Client: The site I'm interested in features a helix aspartate that three side chains of my starting nanobody reach at once. The target is a bacterial DUF5615 domain-containing protein: MTCREIKLLTDENVARSVVLWLREQGLDVLDVKEMGWFGASDHAILERAYQEGRFVLTHDADFGALAIHQQQPFYGILYLRLKSLRPEHVIRVCERLLQRDMAWEPRSIWVIDETRVRVRRMK

The starting nanobody is: QVQLQESGGGLVQAGGSLRLSCAASGNIFSVDRMGWYRQAPGKEREFVASINRFGRTNYADSVKGRFTISRDNAKNTVYLQMNSLKPEDTAVYYCAVLVFDYGSGEYKAAYWGQGTQVTVSS

Predicted structure:
Amino acid sequence: MTCREIKLLTDENVARSVVLWLREQGLDVLDVKEMGWFGASDHAILERAYQEGRFVLTHDADFGALAIHQQQPFYGILYLRLKSLRPEHVIRVCERLLQRDMAWEPRSIWVIDETRVRVRRMK
Amino acid sequence: QVQLQESGGGLVQAGGSLRLSCAASGNIFSVDRMGWYRQAPGKEREFVASINRFGRTNYADSVKGRFTISRDNAKNTVYLQMNSLKPEDTAVYYCAVLVFDYGSGEYKAAYWGQGTQVTVSS
């Protein structure tokens, strides 16, 4: 599966302009803010994404703890560990990510910063 | 490096309240969570509460409903509001920066403050 074929769920800390930009790139993006899921727990967000076959796109490392330490079922996690959350900066990182020729597989956790992409695959 | 400055400890009567502060400085933009730990004499340091940069909180069961952690992003400061204090809350309270370790799947304390004494008299 290419990164343009994955479905995303963006949590509330991902800016609306980033969500709109991702949709402009042809991605299927469900956004927690548009769902009215204010105050939803990370557990509920990760469970919804699992039910719908979506990668959670987030700036929040807590999703990794749910998946790895608590072994909560999940479809995938894209963790953007960035020094700046300004939308234009996040978009540049996402643009480089979309240009990579990498296979996106279920049950993987992607840790992405300004210079590196690291992947942990779960069984 | 991150530097942590704690304040707000002291002596208080049982049933009273205290508010601890921890100001962070240095390279704080990569900080995942900040939290409070405490250590009573002769005991191991134990988790009290933590908050991530987006406001999501965790609490030890022993303090739920009595303690509230909060964060002021403009001041890079976290607070621990401690209400309904009991003698068993007596400890040195430490501020910590927690960093997520993908190897273990757990947060690990990477930087510690110097500690502030909280004493609750009966």

Consultant: That is target D62, met by binder R33, N52 and Y107, numbering sequentially along each chain and not by an antibody scheme. None of these binders has been made or tested, so structures and binding effects alike are predictions.

Client: The first step is G105P, in CDR3, where the glycine only grazes target A65, I68 and H69. Is binding increased, decreased or unchanged?

Consultant: Sharply decreased, by prediction. No reliable bound arrangement emerges. Proline restricts the backbone, so the loop may need a shape that glycine allows. The starting design remains our template, the one we build on.

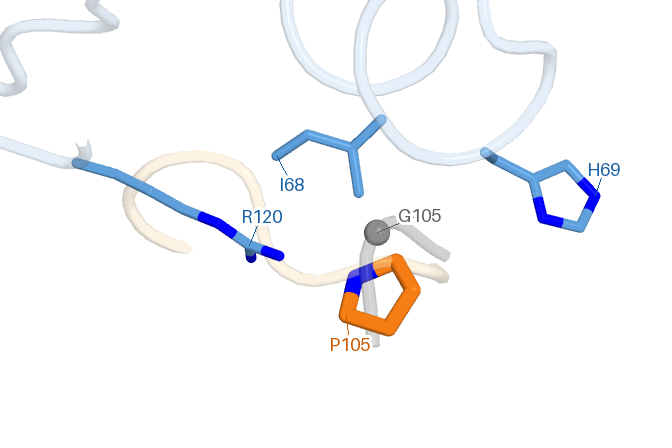
G105P near target I68, H69 and R120, with the old side chain gray, the new one orange and target residues blue. Here and below, any dashes link polar atoms that lie close in one sampled model; the text goes by what most predictions agree on, which may be fewer bonds.

Client: In CDR1, D32 hydrogen-bonds to target Y79. Should D32V go into the affinity-maturation round?

Consultant: No; it is predicted to undermine binding badly, and the nanobody finds no convincing placement. Valine cannot make that hydrogen bond, which may be the trouble.

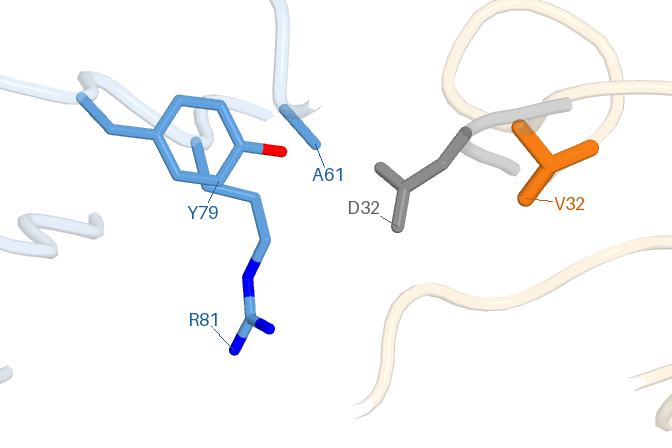
D32V with target A61, Y79 and R81.

Client: In CDR2, R56 forms salt bridges with target E12 and D42, rests against D42 and hydrogen-bonds to the A40 backbone. I only have budget for improvements. Does R56Y qualify?

Consultant: It doesn't; predicted binding falls steeply, leaving no trustworthy pose. This acidic patch probably needs a positive charge, which tyrosine lacks.

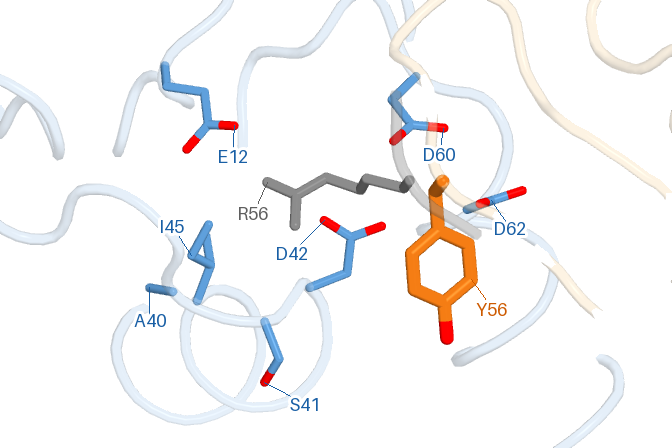
R56Y with target E12, A40, D42 and D60.

Client: Does R56K, replacing that same salt-bridging arginine, cost us anything?

Consultant: No, it gains predicted binding. Lysine gives up the A40 bond, keeps the E12 and D42 contacts and adds a salt bridge to target D60. Its compact charged tip may fit better among the carboxylates. R56K enters the template.

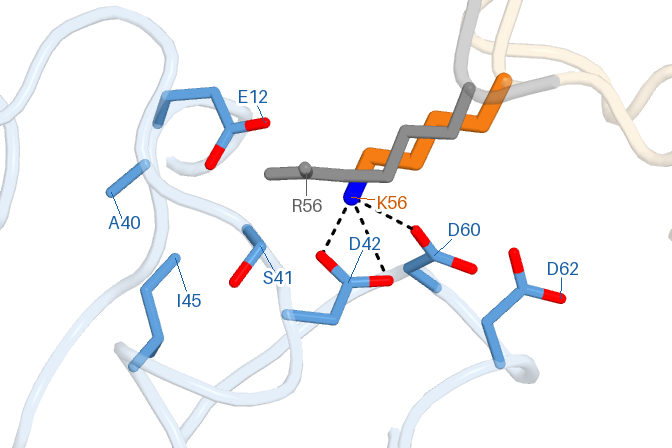
R56K with target E12, A40, D42 and D60.

Client: Also in CDR2, F54 lies against target N13, H59, D60 and L85. I'm worried F54Y might wreck binding. Should I be?

Consultant: Yes, binding is predicted to worsen greatly. Tyrosine retains N13 and D60 but loses H59 and L85. The added hydroxyl may not fit, displacing the ring. F54 stays.

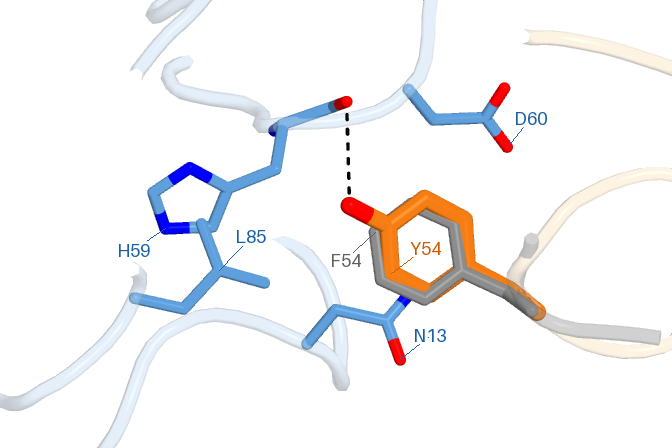
F54Y with target N13, H59, D60 and L85.

Client: In CDR3, F100 covers A61, G64, A65 and I68 on a target helix. How would you classify F100I?

Consultant: As a decrease in computed binding, so we leave it out. Isoleucine touches only G64 and A65. Being smaller and branched next to the backbone, it probably cannot spread across this helix face.

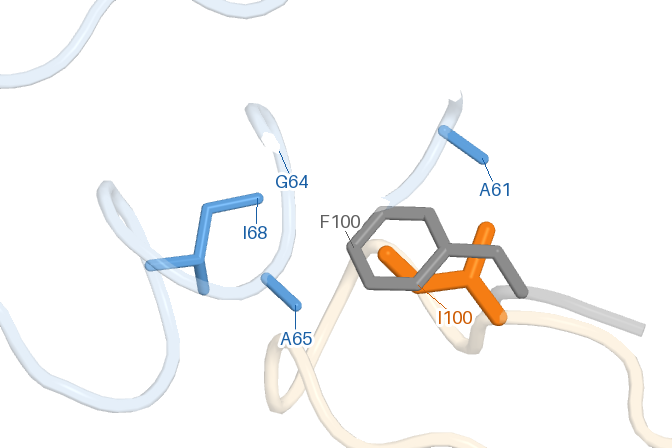
F100I with target A61, G64, A65 and I68.

Client: Further along CDR3, Y107 hydrogen-bonds to target D62. Does Y107T belong in the maturation round?

Consultant: No; it is expected to weaken binding. Threonine makes no lasting target contact, presumably being too short. Binder Y102 gains contacts with target G64 and the A61 backbone, while binder E106 stops leaning on target H69. Y107 is kept.

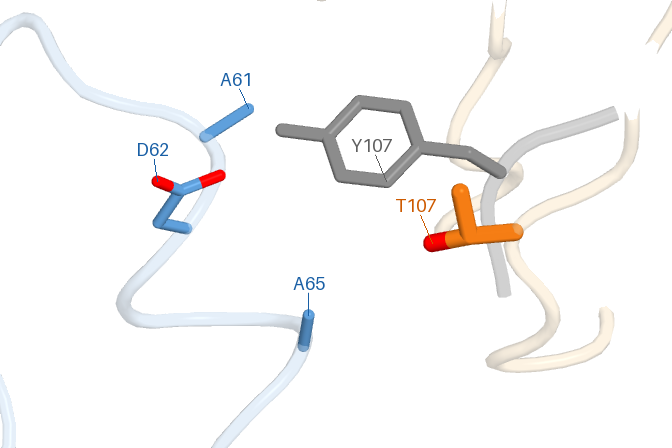
Y107T with target A61, D62 and A65.

Client: F54I replaces the ring that meets target N13, H59, D60 and L85. Does it earn a place in my budget?

Consultant: It doesn't; modelled binding goes down. Isoleucine keeps only N13. Binder N52 loses its bond to target D62, and binder K56 trades its E12 bridge and D42 packing for a D62 bridge. New contacts from binder R53 and Y107 don't compensate. Taken with F54Y, this suggests a preference for a flat, wholly nonpolar ring.

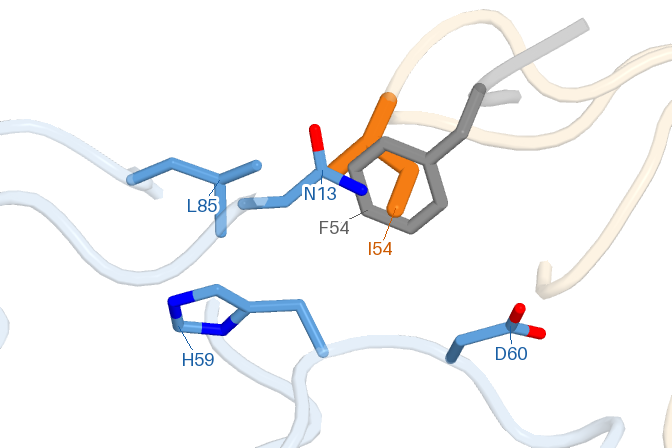
F54I with target N13, H59, D60 and L85.

Client: In this template, D32 touches target A61 besides bonding to Y79. Is there a cost to D32S?

Consultant: Yes, much of the predicted binding is lost, and no dependable pose remains. Serine is polar yet fails as valine does, so aspartate's charge or reach probably matters. D32 stays.

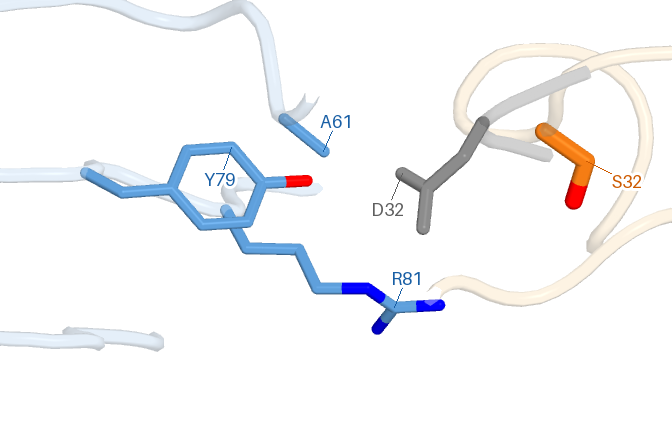
D32S with target A61, Y79 and R81.

Client: N52, in CDR2, hydrogen-bonds to target D60 and D62. Should N52R worry me?

Consultant: Yes, binding is predicted to be far worse, with no well-defined complex. A positive charge beside aspartates sounds attractive, but arginine may be too long here, with binder R33 and K56 already engaging those acids. The template is unchanged.

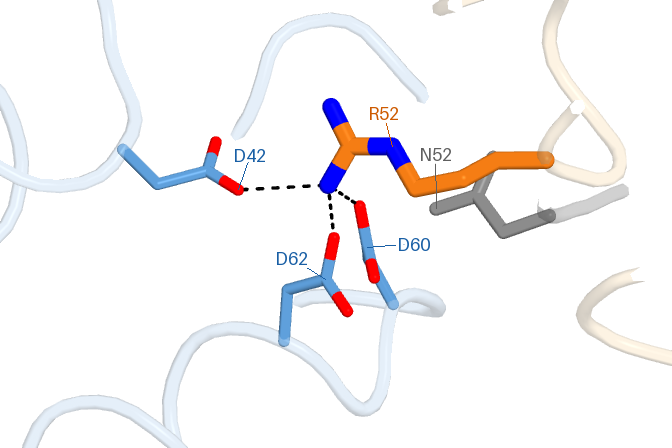
N52R with target D42, D60 and D62.

Client: E106, in CDR3, rests on target H69 and hydrogen-bonds to it. Does E106D raise binding, lower it or leave it unchanged?

Consultant: Predicted binding is about unchanged. Aspartate still touches H69 without the hydrogen bond, and binder Y102 loses its packing with target Y79. That hydrogen bond seems to contribute little. With no gain, the template keeps E106.

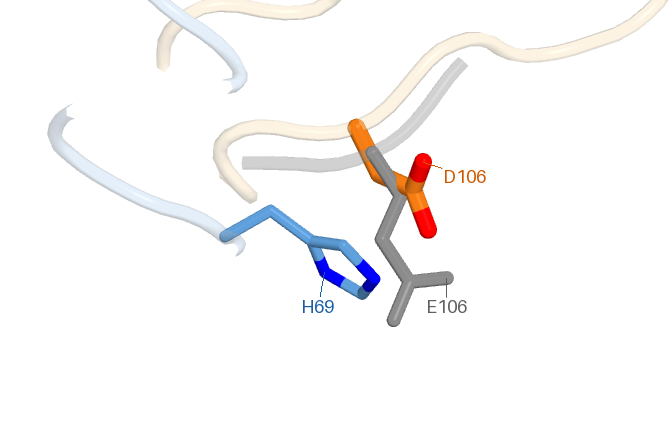
E106D with target H69.

Client: V31, in CDR1, has no persistent contact with the target. Should V31G go forward to maturation?

Consultant: Yes; it is predicted to boost binding greatly. Glycine makes a backbone-to-backbone hydrogen bond with target H59. Binder N27 now meets target K83, and binder F29 settles on target R81 and L82. Removing the side chain apparently lets CDR1 lie closer. The gain comes despite binder N52 losing its bonds to target D60 and D62, and binder F54 leaving D60. V31G joins R56K in the template.

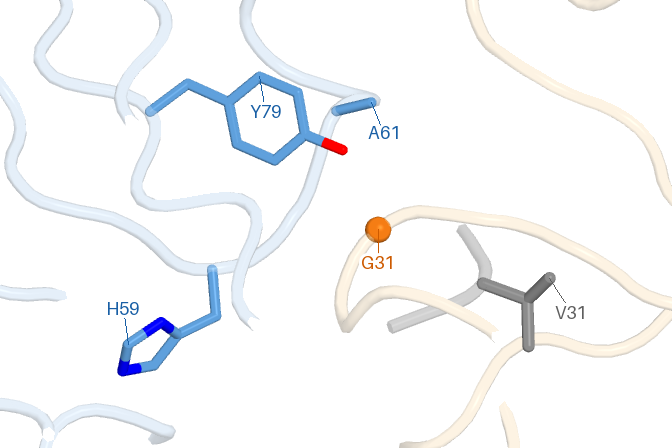
V31G, with the old binder laid onto the new pose, beside target H59, A61 and Y79.

Client: The next step is G105H, at the glycine that skims target A65, I68 and H69. Does it qualify as an improvement?

Consultant: It doesn't; computed binding goes down. Histidine contacts target G64, A65 and I68, bonds to the A61 backbone, and bonds to H69 through its own backbone. Binder F100 gains contacts too. But in CDR1, N27 leaves target K83, F29 leaves L82, and S30 loses its bond to the L80 backbone. Bulk here may tilt CDR1 away, and we keep glycine.

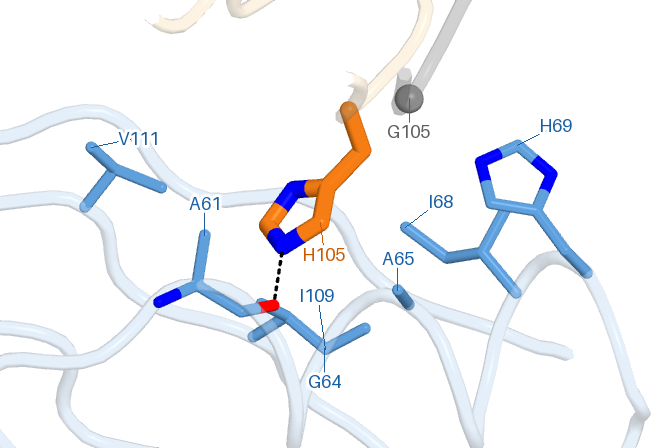
G105H, with the old binder laid onto the new pose, beside target A61, G64, A65, I68 and H69.

Client: Binder N27 sits against target K83. Do we pay anything for N27K?

Consultant: No cost; predicted binding holds about level. Lysine also lies against K83, perhaps with the like charges pointing apart into solvent. The template retains N27.

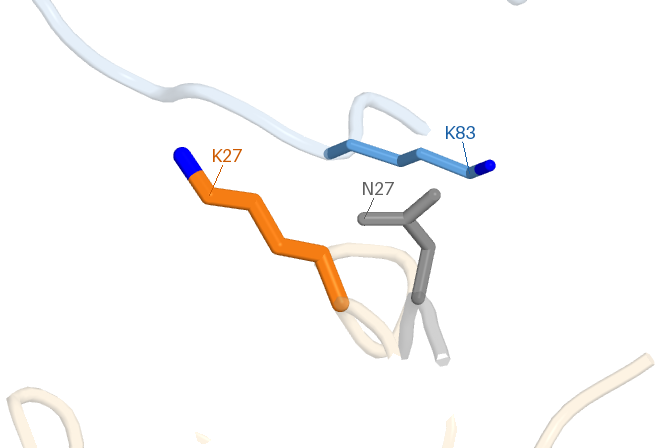
N27K with target K83.

Client: G105L again replaces the glycine lightly touching target A65, I68 and H69. Should I fear for binding?

Consultant: Yes, it is predicted to worsen severely. Leucine contacts target I68 and R120, and binder F54 regains target D60. However, binder R53, K56 and F100 lose contacts with target K83, D62 and G64, respectively. Given proline and histidine too, the overall fit seems to depend on glycine's small size or backbone freedom. G105 stays.

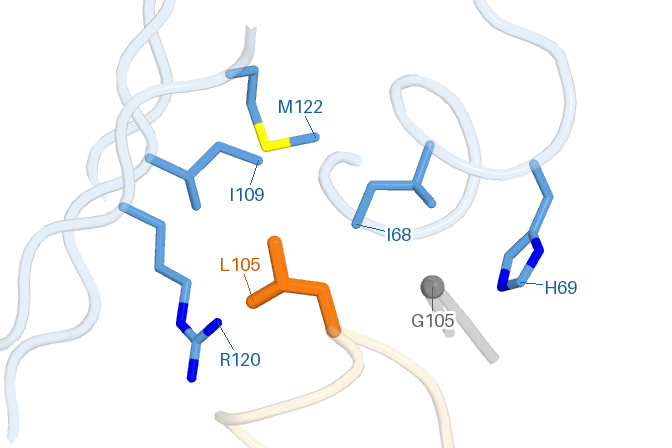
G105L with target I68, H69 and R120.

Client: Binder F100 still spans target A61, G64, A65 and I68. With F100L, is binding increased, decreased or unchanged?

Consultant: Increased, by prediction, so F100L enters the template. Leucine keeps A61, G64 and A65 and gives up I68. Branching farther from the backbone may let it reach A61 where isoleucine cannot, though that edit is on an earlier template. The contacts don't explain why leucine beats phenylalanine.

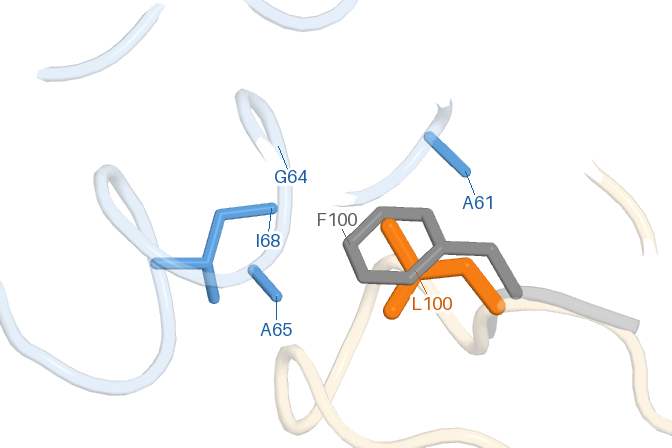
F100L with target A61, G64, A65 and I68.

Client: Which design comes out best overall?

Consultant: The one carrying V31G, R56K and F100L. It is predicted to bind far better than the start, with a confidently modelled interface: QVQLQESGGGLVQAGGSLRLSCAASGNIFSGDRMGWYRQAPGKEREFVASINRFGKTNYADSVKGRFTISRDNAKNTVYLQMNSLKPEDTAVYYCAVLVLDYGSGEYKAAYWGQGTQVTVSS

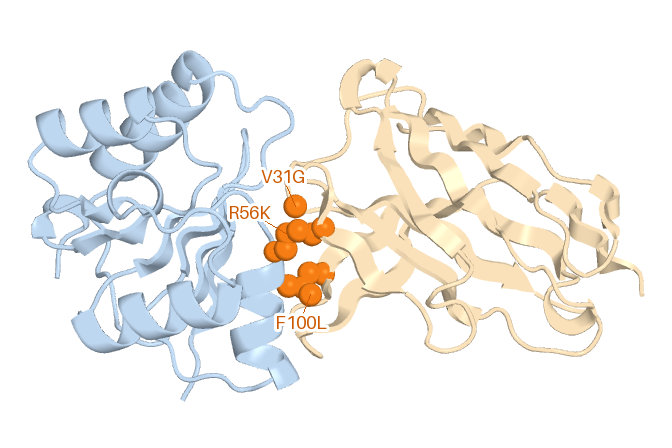
The whole final complex, with the target pale blue, the binder pale orange and side chains that differ from the start as orange spheres.

Client: So what does this target want from a binder?

Consultant: The predictions favor a CDR1 lying close against it. Glycine at binder position 31 bonds to the target H59 backbone, while binder F29 and S30 engage the stretch around target L82. They favor aspartate at 32, which in the final design forms a salt bridge with target R81.

At the acidic patch of target D42, D60 and D62, they favor lysine at binder position 56 and tyrosine at 107. Binder R33 also bridges to D62, though no edit probes it.

For packing, they favor phenylalanine at 54 against target N13, H59 and L85, and leucine at 100 against the helix's small residues. Binder Y102, also unedited, covers target I68, Y79, I109 and V111.

Binder positions 27 and 106 tolerate the one edit each receives. The predictions argue against replacing G105, removing the charge at 32 or 56, putting arginine at 52, shortening 107 to threonine, or using tyrosine at 54 or isoleucine at 54 or 100. Extra contacts in one loop need not help if another loop loses its hold.